A tryptophan, the only one in the sequence, marks one end of this site on a pentapeptide repeat domain protein from Cyanophyceae. All structures and binding effects here are computed predictions, and none comes from a laboratory measurement.

Target: MSKKLVDASELLNRYAAGERDFSNIYIEGSDELASTNLSGIILNGAVVAEMLLDNINLSASKLRETDFGQASLYGANLCGVDLTRANLRYAVLDSANLSDACLVDAHLKGASMGNVNFTRCNLSGAKLSENPWFEGAIFCNTTMPDGSIRTNNT

Starting minibinder, 71 residues: MTKVVEFPDEGFSILFYKTPDGKYKANVDYDKQPSAVFDLEEIKKEENSRTFQMENLIVKFEGKKVTVRPA

Structure prediction before any mutation:
């Protein structure tokens, strides 16, 4: 199934009108979604690669298998999101809030994750770099890729 | 503005990005040692390119093209 092309500004207008299901689209844009509120959006299987999404609010969104490759999610609110099997390779997640998020089997090689809040985040099966950048990150009841539970006071 | 340059034979890749407050950074993801983040210091700005220095490397951005060379 080919993905339908949707301009980022069009997506914002449709979301403002109450639409929430944008599954399997290809979003065309660059920085139009930065700092916007798209909480609760459904983007399962969508392509959002290489976009600037700094400070976006995607809280409680369904993002299964979403392609965020090389996107910037700096400072994003990703609280409670479902990122199962999402592509986050080389994404910038610095300062993002991933508390209560599901990243089961997500692809995170090369991602930058400094100062991320991983409280109660499930990273089971996630594919990370061998020595990922986690400086300043918060781990509290976090499920690590191998299934173990980590809390910051290590 | 994110860009990735991979050096698989040397065992690392570099993710270049800009923070919301306008700083340019590089995350160097090594296969066999801890990752590191460096600040990029702009040394030249031209109409169609921007040139930065990171350690002993010169990084030039030209539209979507990124080139890396020794200083």
């Amino acid at each position: 199934m080919s993905k339908k092309l949707v301009d980022a500004s069009e997506l914002l207008n449709r979301y403002a009108a109450g639409e929430r299901d944008f599954s399997n689209i290809y979003i065309e844009g660059s920085d139009e979604l930065a700092s916007t509120n798209l909480s609760g959006i459904i983007l399962n299987g969508a392509v959002v690669a290489e976009m600037l999404l700094d400070n976006i609010n995607l809280s409680a969104s369904k993002l299964r298998e979403t392609d965020f490759g090389q996107a910037s999610l700096y400072g994003a609110n990703l609280c409670g999101v479902d990122l199962t099997r999402a592509n986050l390779r080389y994404a910038v997640l610095d300062s993002a809030n991933l508390s209560d998020a599901c990243l089961v089997d997500a692809h995170l090689k090369g991602a930058s994750m400094g100062n991320v809040n991983f409280t109660r985040c499930n990273l089971s099966g996630a594919k990370l770099s061998e020595n990922p950048w986690f400086e300043g990150a918060i781990f509290c009841n976090t499920t690590m890729p191998d299934g173990s539970i980590r809390t910051n006071n290590t | 503005m994110t860009k990735v340059v991979e050096f698989p034979d040397e065992g690392f890749s570099i993710l270049f990005y800009k923070t919301p407050d306008g700083k340019y950074k590089a995350n160097v993801d090594y296969d066999k040692q801890p990752s590191a983040v460096f600040d990029l210091e702009e040394i030249k700005k031209e109409e169609n390119s921007r040139t930065f220095q990171m350690e002993n490397l010169i990084v030039k951005f030209e539209g979507k093209k990124v080139t890396v060379r020794p200083a």

Each design is made from the parent, meaning the best binder so far. Mutated positions always belong to the binder.

The first design has L to F at position 15 and Y to N at position 17. L15 rests against target Y90 and V92, while Y17 touches V92 and hydrogen-bonds to target D94. Predicted binding comes out far weaker than for the parent, with no reliable placement. Asparagine is probably too short to replace tyrosine, and phenylalanine may crowd its spot.

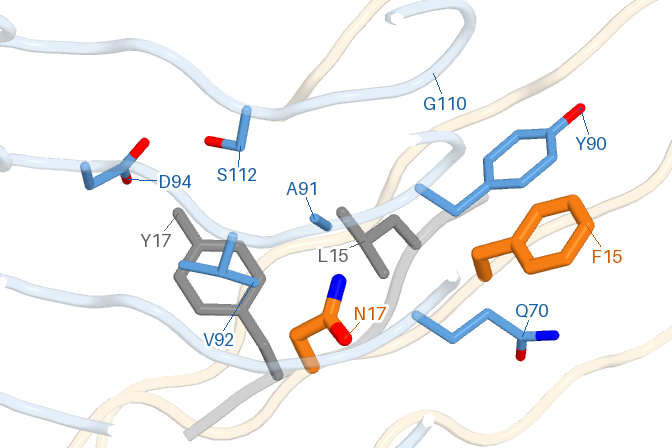
Positions 15 (L to F) and 17 (Y to N) near target Y90, V92 and D94, with old side chains gray, new ones orange and target residues blue. These views use one predicted model apiece and draw its polar contacts as dashes; the text counts only contacts that most of the models share.

Next come K to L at position 3 and D to R at position 31. K3 has no lasting contact, and D31 grazes target K109, E130 and N131. The modelled hold is looser than the parent's. L3 stays uninvolved, R31 no longer reaches K109, and binder D29 leaves target G110. Repulsion between arginine and lysine is a plausible cause.

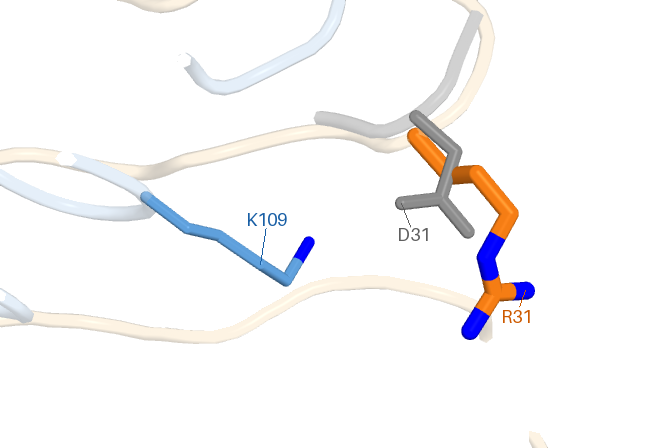
D to R at position 31, with target K109.

Take V to L at position 4 with P to K at position 20. V4 lies against target Q70 and Y90, and P20 against target D54 and Y74. This is predicted to be much the weaker binder, and its docking is uncertain. Lysine could in principle pair with D54, but the rigid proline ring may matter more.

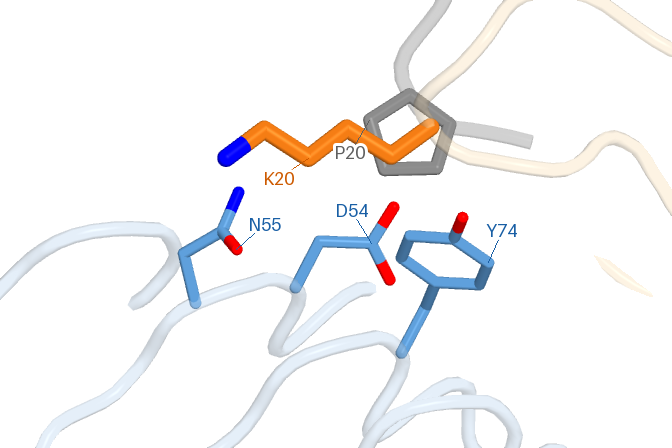
P to K at position 20, with target D54, N55 and Y74.

The same packing residues now change by V to A at position 4 and P to L at position 20. Set against the parent, this is a far weaker binder in the model, again without a dependable pose. Both positions may need a close fit, though neither is tested alone.

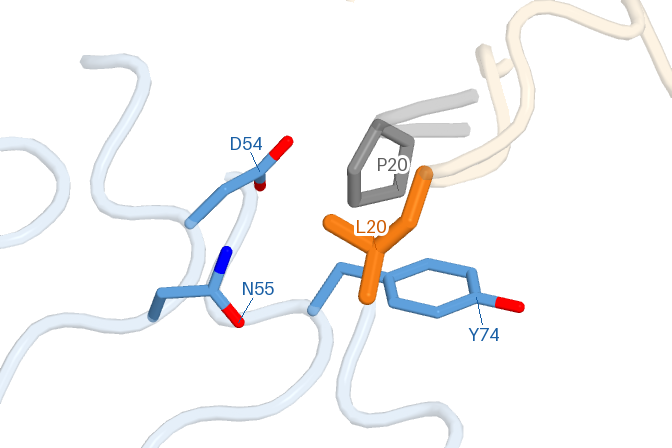
P to L at position 20, with target D54, N55 and Y74.

Binder E6 brushes target Y90, and binder N27 hydrogen-bonds to target S112. If you make E to D at position 6 and N to D at position 27, expected binding goes down sharply, and no clear complex emerges. Aspartate may be costly at 27 because it adds charge and removes a hydrogen-bond donor.

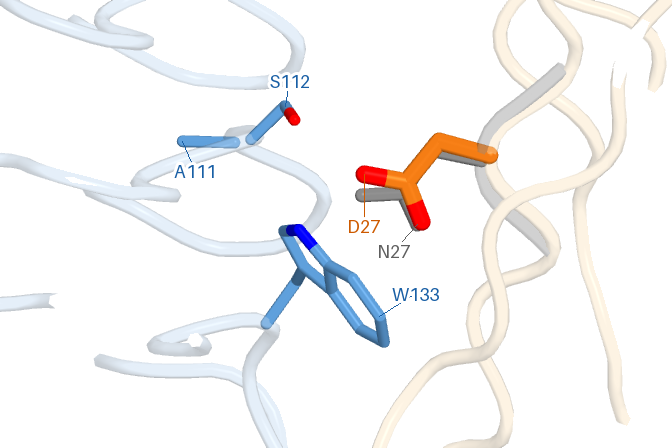
N to D at position 27, laid onto the parent's pose, with target A111, S112 and W133.

V to F at position 4 and L to E at position 15 replace two residues lying against target Y90. Computed binding comes out far weaker, with no trustworthy pose. Burying a carboxylate beside target Y90 and V92 is probably unfavorable, and phenylalanine may be too bulky.

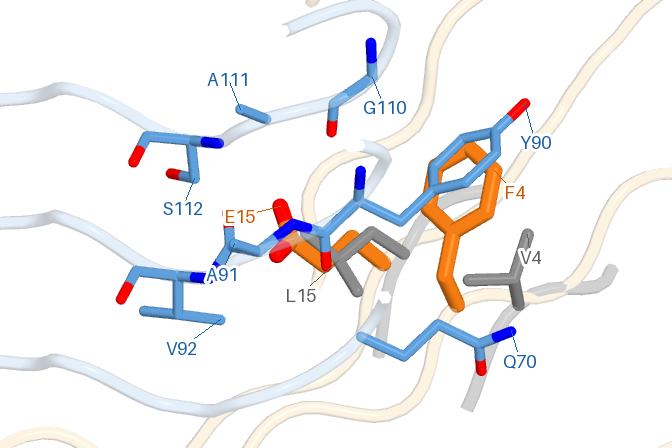
Positions 4 (V to F) and 15 (L to E), laid onto the parent's pose, with target Q70, Y90 and V92.

Another design pairs M to K at position 1 with V to I at position 37. M1 skims target L52, and V37 sits against target W133. The predicted grip is looser than the parent's. K1 skims target E50, I37 still meets W133, and binder N27 moves its hydrogen bond from target S112 to the A111 backbone. These small shifts don't clearly explain the loss.

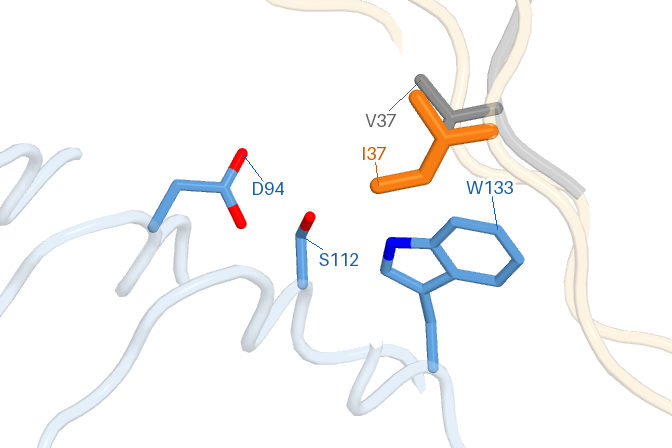
V to I at position 37, with target D94, S112 and W133.

E to I at position 6, a light contact with target Y90, now accompanies L to E at position 15, which covers target Y90 and V92. The model makes this much the weaker binder and cannot place it reliably. Both designs with E15 fare alike, which casts suspicion on that charge.

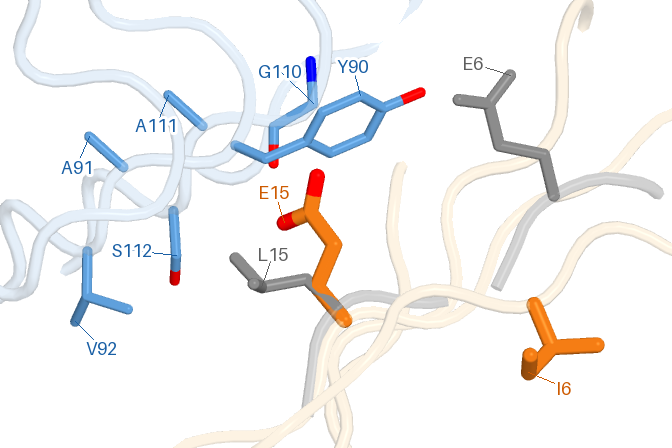
Positions 6 (E to I) and 15 (L to E), laid onto the parent's pose, with target Y90 and V92.

Now try Y to H at position 17 and S to Y at position 35. Y17 bonds to target D94, while S35 bonds to the target N131 backbone and touches W133. This is a far weaker predicted binder, with no settled placement. Histidine may fall short of D94, and tyrosine may not fit where serine does.

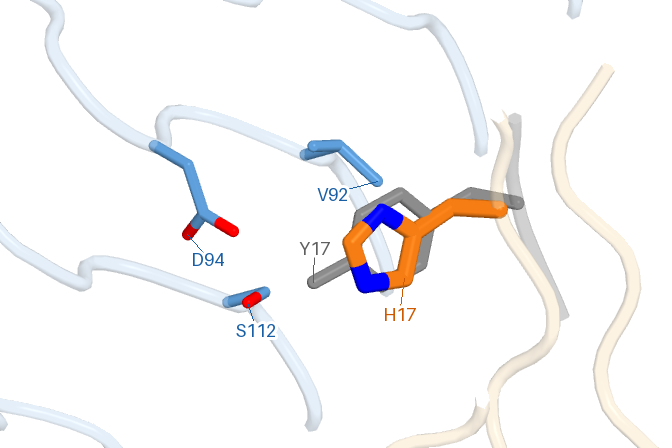
Y to H at position 17, with target V92, D94 and S112.

Consider N to H at position 27 and A to K at position 36. N27 bonds to target S112, while A36 only grazes target W133. Predicted binding goes up, and this design becomes the parent. H27 hydrogen-bonds to the target G110 backbone and nestles against G110, S112 and W133, whereas K36 remains peripheral. The ring's broader packing may help, though the mutations aren't separated.

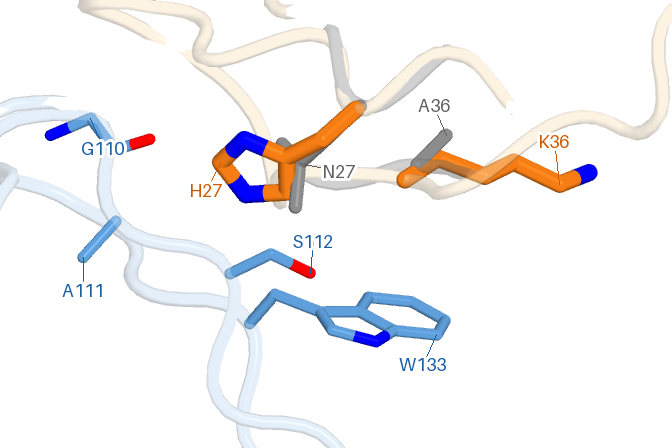
Positions 27 (N to H) and 36 (A to K), with target G110, S112 and W133.

L to I at position 15 and H to N at position 27 alter the contacts with target Y90 and V92, and with G110, S112 and W133, respectively. Modelled binding comes out far weaker. I15 misses V92, N27 touches only S112, and binder S13 leaves Y90, although binder E6 gains a bond there. Thinner packing is the likely cause.

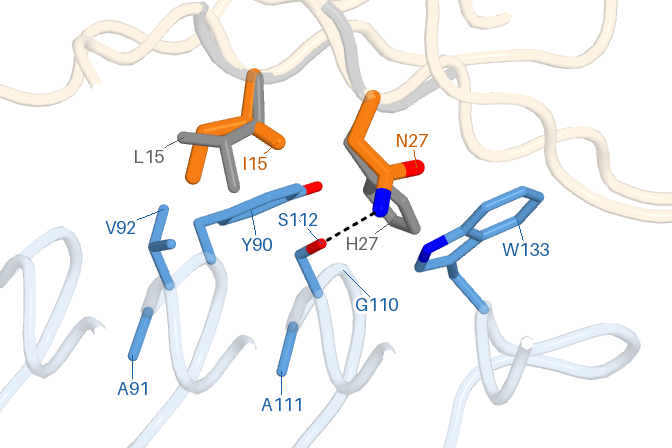
Positions 15 (L to I) and 27 (H to N), with target Y90, V92, S112 and W133.

Next are Y to S at position 30, which grazes target N131, and E to L at position 55, which has no lasting contact. The computed hold is firmer, so both carry forward. Binder S30 bonds through its backbone to target N131, binder D31 forms a salt bridge with target K109, and binder E6 and K64 bond to target Y90 and S30, respectively. These gains may outweigh bonds lost at binder S13 and S35.

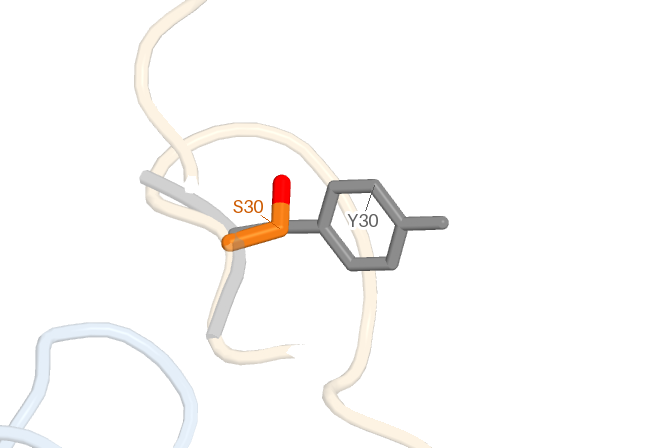
Y to S at position 30, with no target residue close enough to draw.

Take Q to Y at position 33 and N to D at position 56. The Q33 backbone bonds to target N131, and N56 is uninvolved. This is predicted to be the weaker binder. Y33 keeps that bond and binder S35 regains its backbone pairing with N131, so the contacts don't explain the drop.

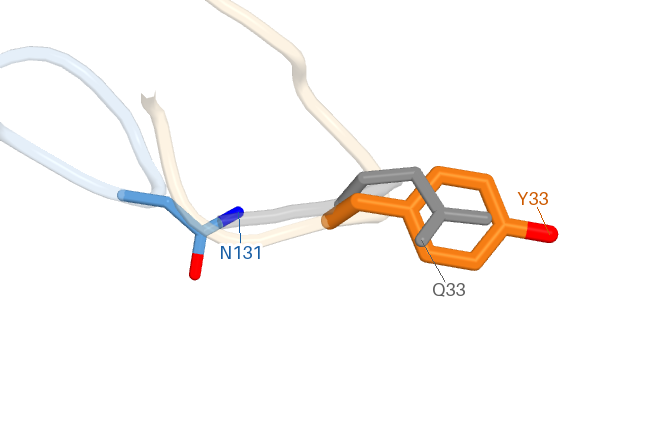
Q to Y at position 33, with target N131.

V to N at position 37, beside target W133, comes with I to L at position 58, which has no steady partner. Set against the parent, this is a roughly equivalent binder in the model, and the parent stays. N37 keeps W133 and bonds to target S112, while binder H27 shifts from target G110 to A111. Gains and losses may cancel.

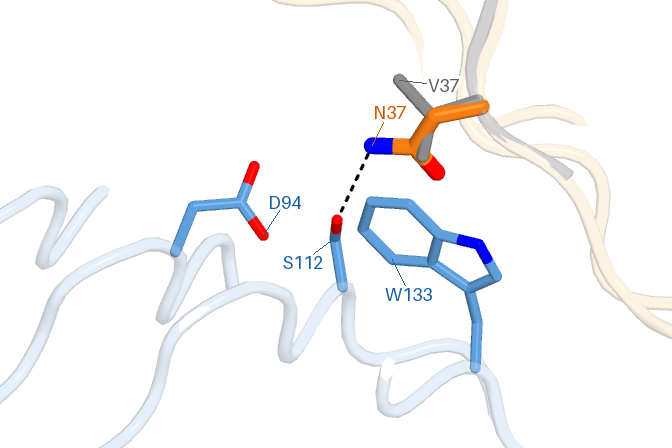
V to N at position 37, with target D94, S112 and W133.

Q to Y at position 33, the backbone contact with target N131, returns alongside M to F at position 54, which has no regular contact. Expected binding goes up, making this the parent. Y33 keeps its bond, binder Y17 gains one to target S112, and binder S35 pairs with the N131 backbone again. Since Y33 also appears in a weaker design, the partner mutations probably make the difference, perhaps through the binder's fold.

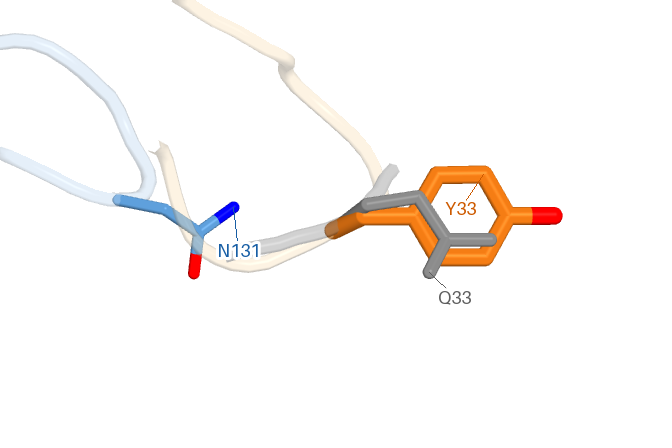
Q to Y at position 33, beside target N131.

Now come H to Y at position 27 and Y to N at position 33, whose old residues bond to target G110 and N131, respectively. Predicted binding comes out about equal, and the parent is kept. Y27 loses its hydrogen bond but covers target G110, A111, S112 and W133, while N33 keeps the backbone bond. Ring packing may compensate.

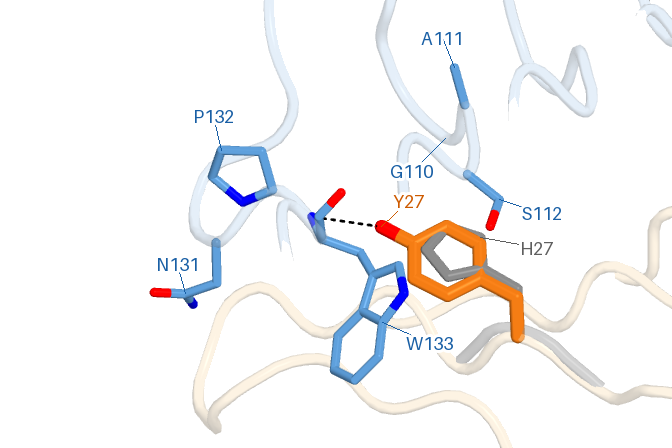
H to Y at position 27, with target G110, A111, S112 and W133.

Consider M to I at position 1 and S to Y at position 13. M1 now rests on target S30 and L52, and S13 on target Y90. The modelled hold is far looser. I1 only skims its neighbors, Y13 meets target Y90 and K109, and binder E6 loses Y90, perhaps displaced by the new ring.

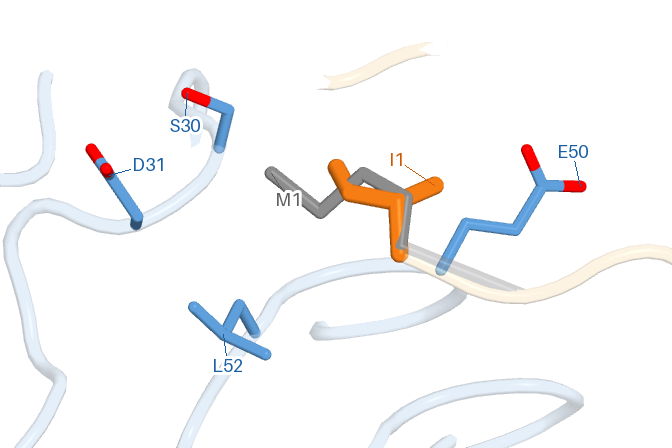
M to I at position 1, with target S30, E50 and L52.

S to E at position 13 and L to I at position 15 both change residues touching target Y90. This is predicted to be much the weaker binder. E13 trades Y90 for a salt bridge with target K109, I15 misses target V92, and binder E6 loses Y90. The charge pair apparently cannot repay the lost packing.

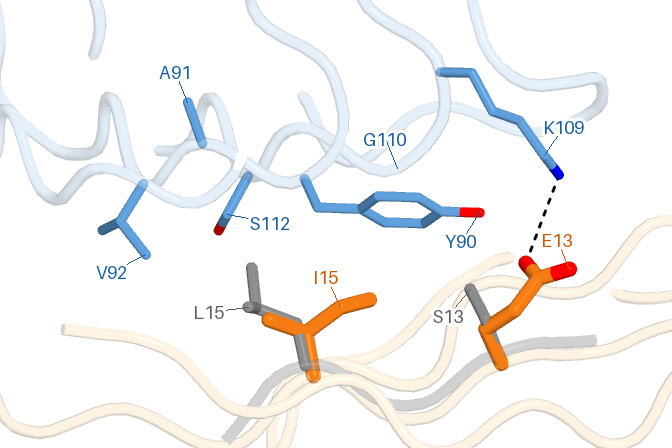
Positions 13 (S to E) and 15 (L to I), with target Y90, V92 and K109.

The best design carries H27, S30, Y33, K36, F54 and L55. It is predicted to bind far more strongly than the start, with a confidently modelled interface.

Final sequence: MTKVVEFPDEGFSILFYKTPDGKYKAHVDSDKYPSKVFDLEEIKKEENSRTFQFLNLIVKFEGKKVTVRPA

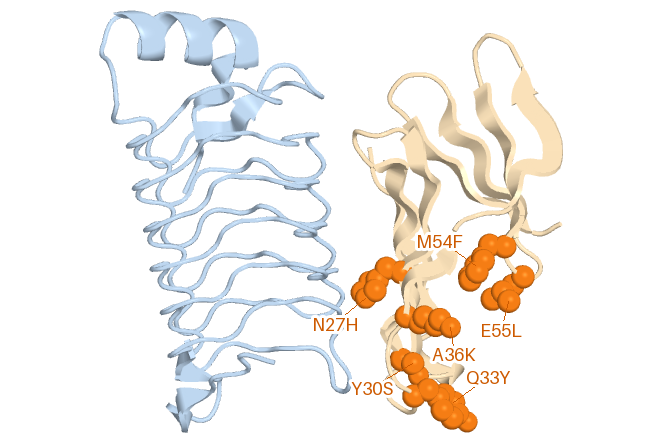
The final complex, with the target pale blue, the binder pale orange and side chains that differ from the start as orange spheres.

The predictions favor close packing around target Y90 and V92, from binder V4, a small S13 and L15, with E6 bonding to Y90. They also favor binder Y17 reaching target D94, binder P20 against target Y74, and a histidine or tyrosine ring at 27 beside target G110 and W133. Binder D29 and D31 complement target K109, while a small binder S35 and the nearby backbone bond to target N131.

Designs fare worse with charge, an aromatic ring or beta branching at 15, larger residues at 13 or 35, shorter ones at 17, aspartate at 27 or arginine at 31. Every mutation comes paired with another, so treat these preferences as inferences.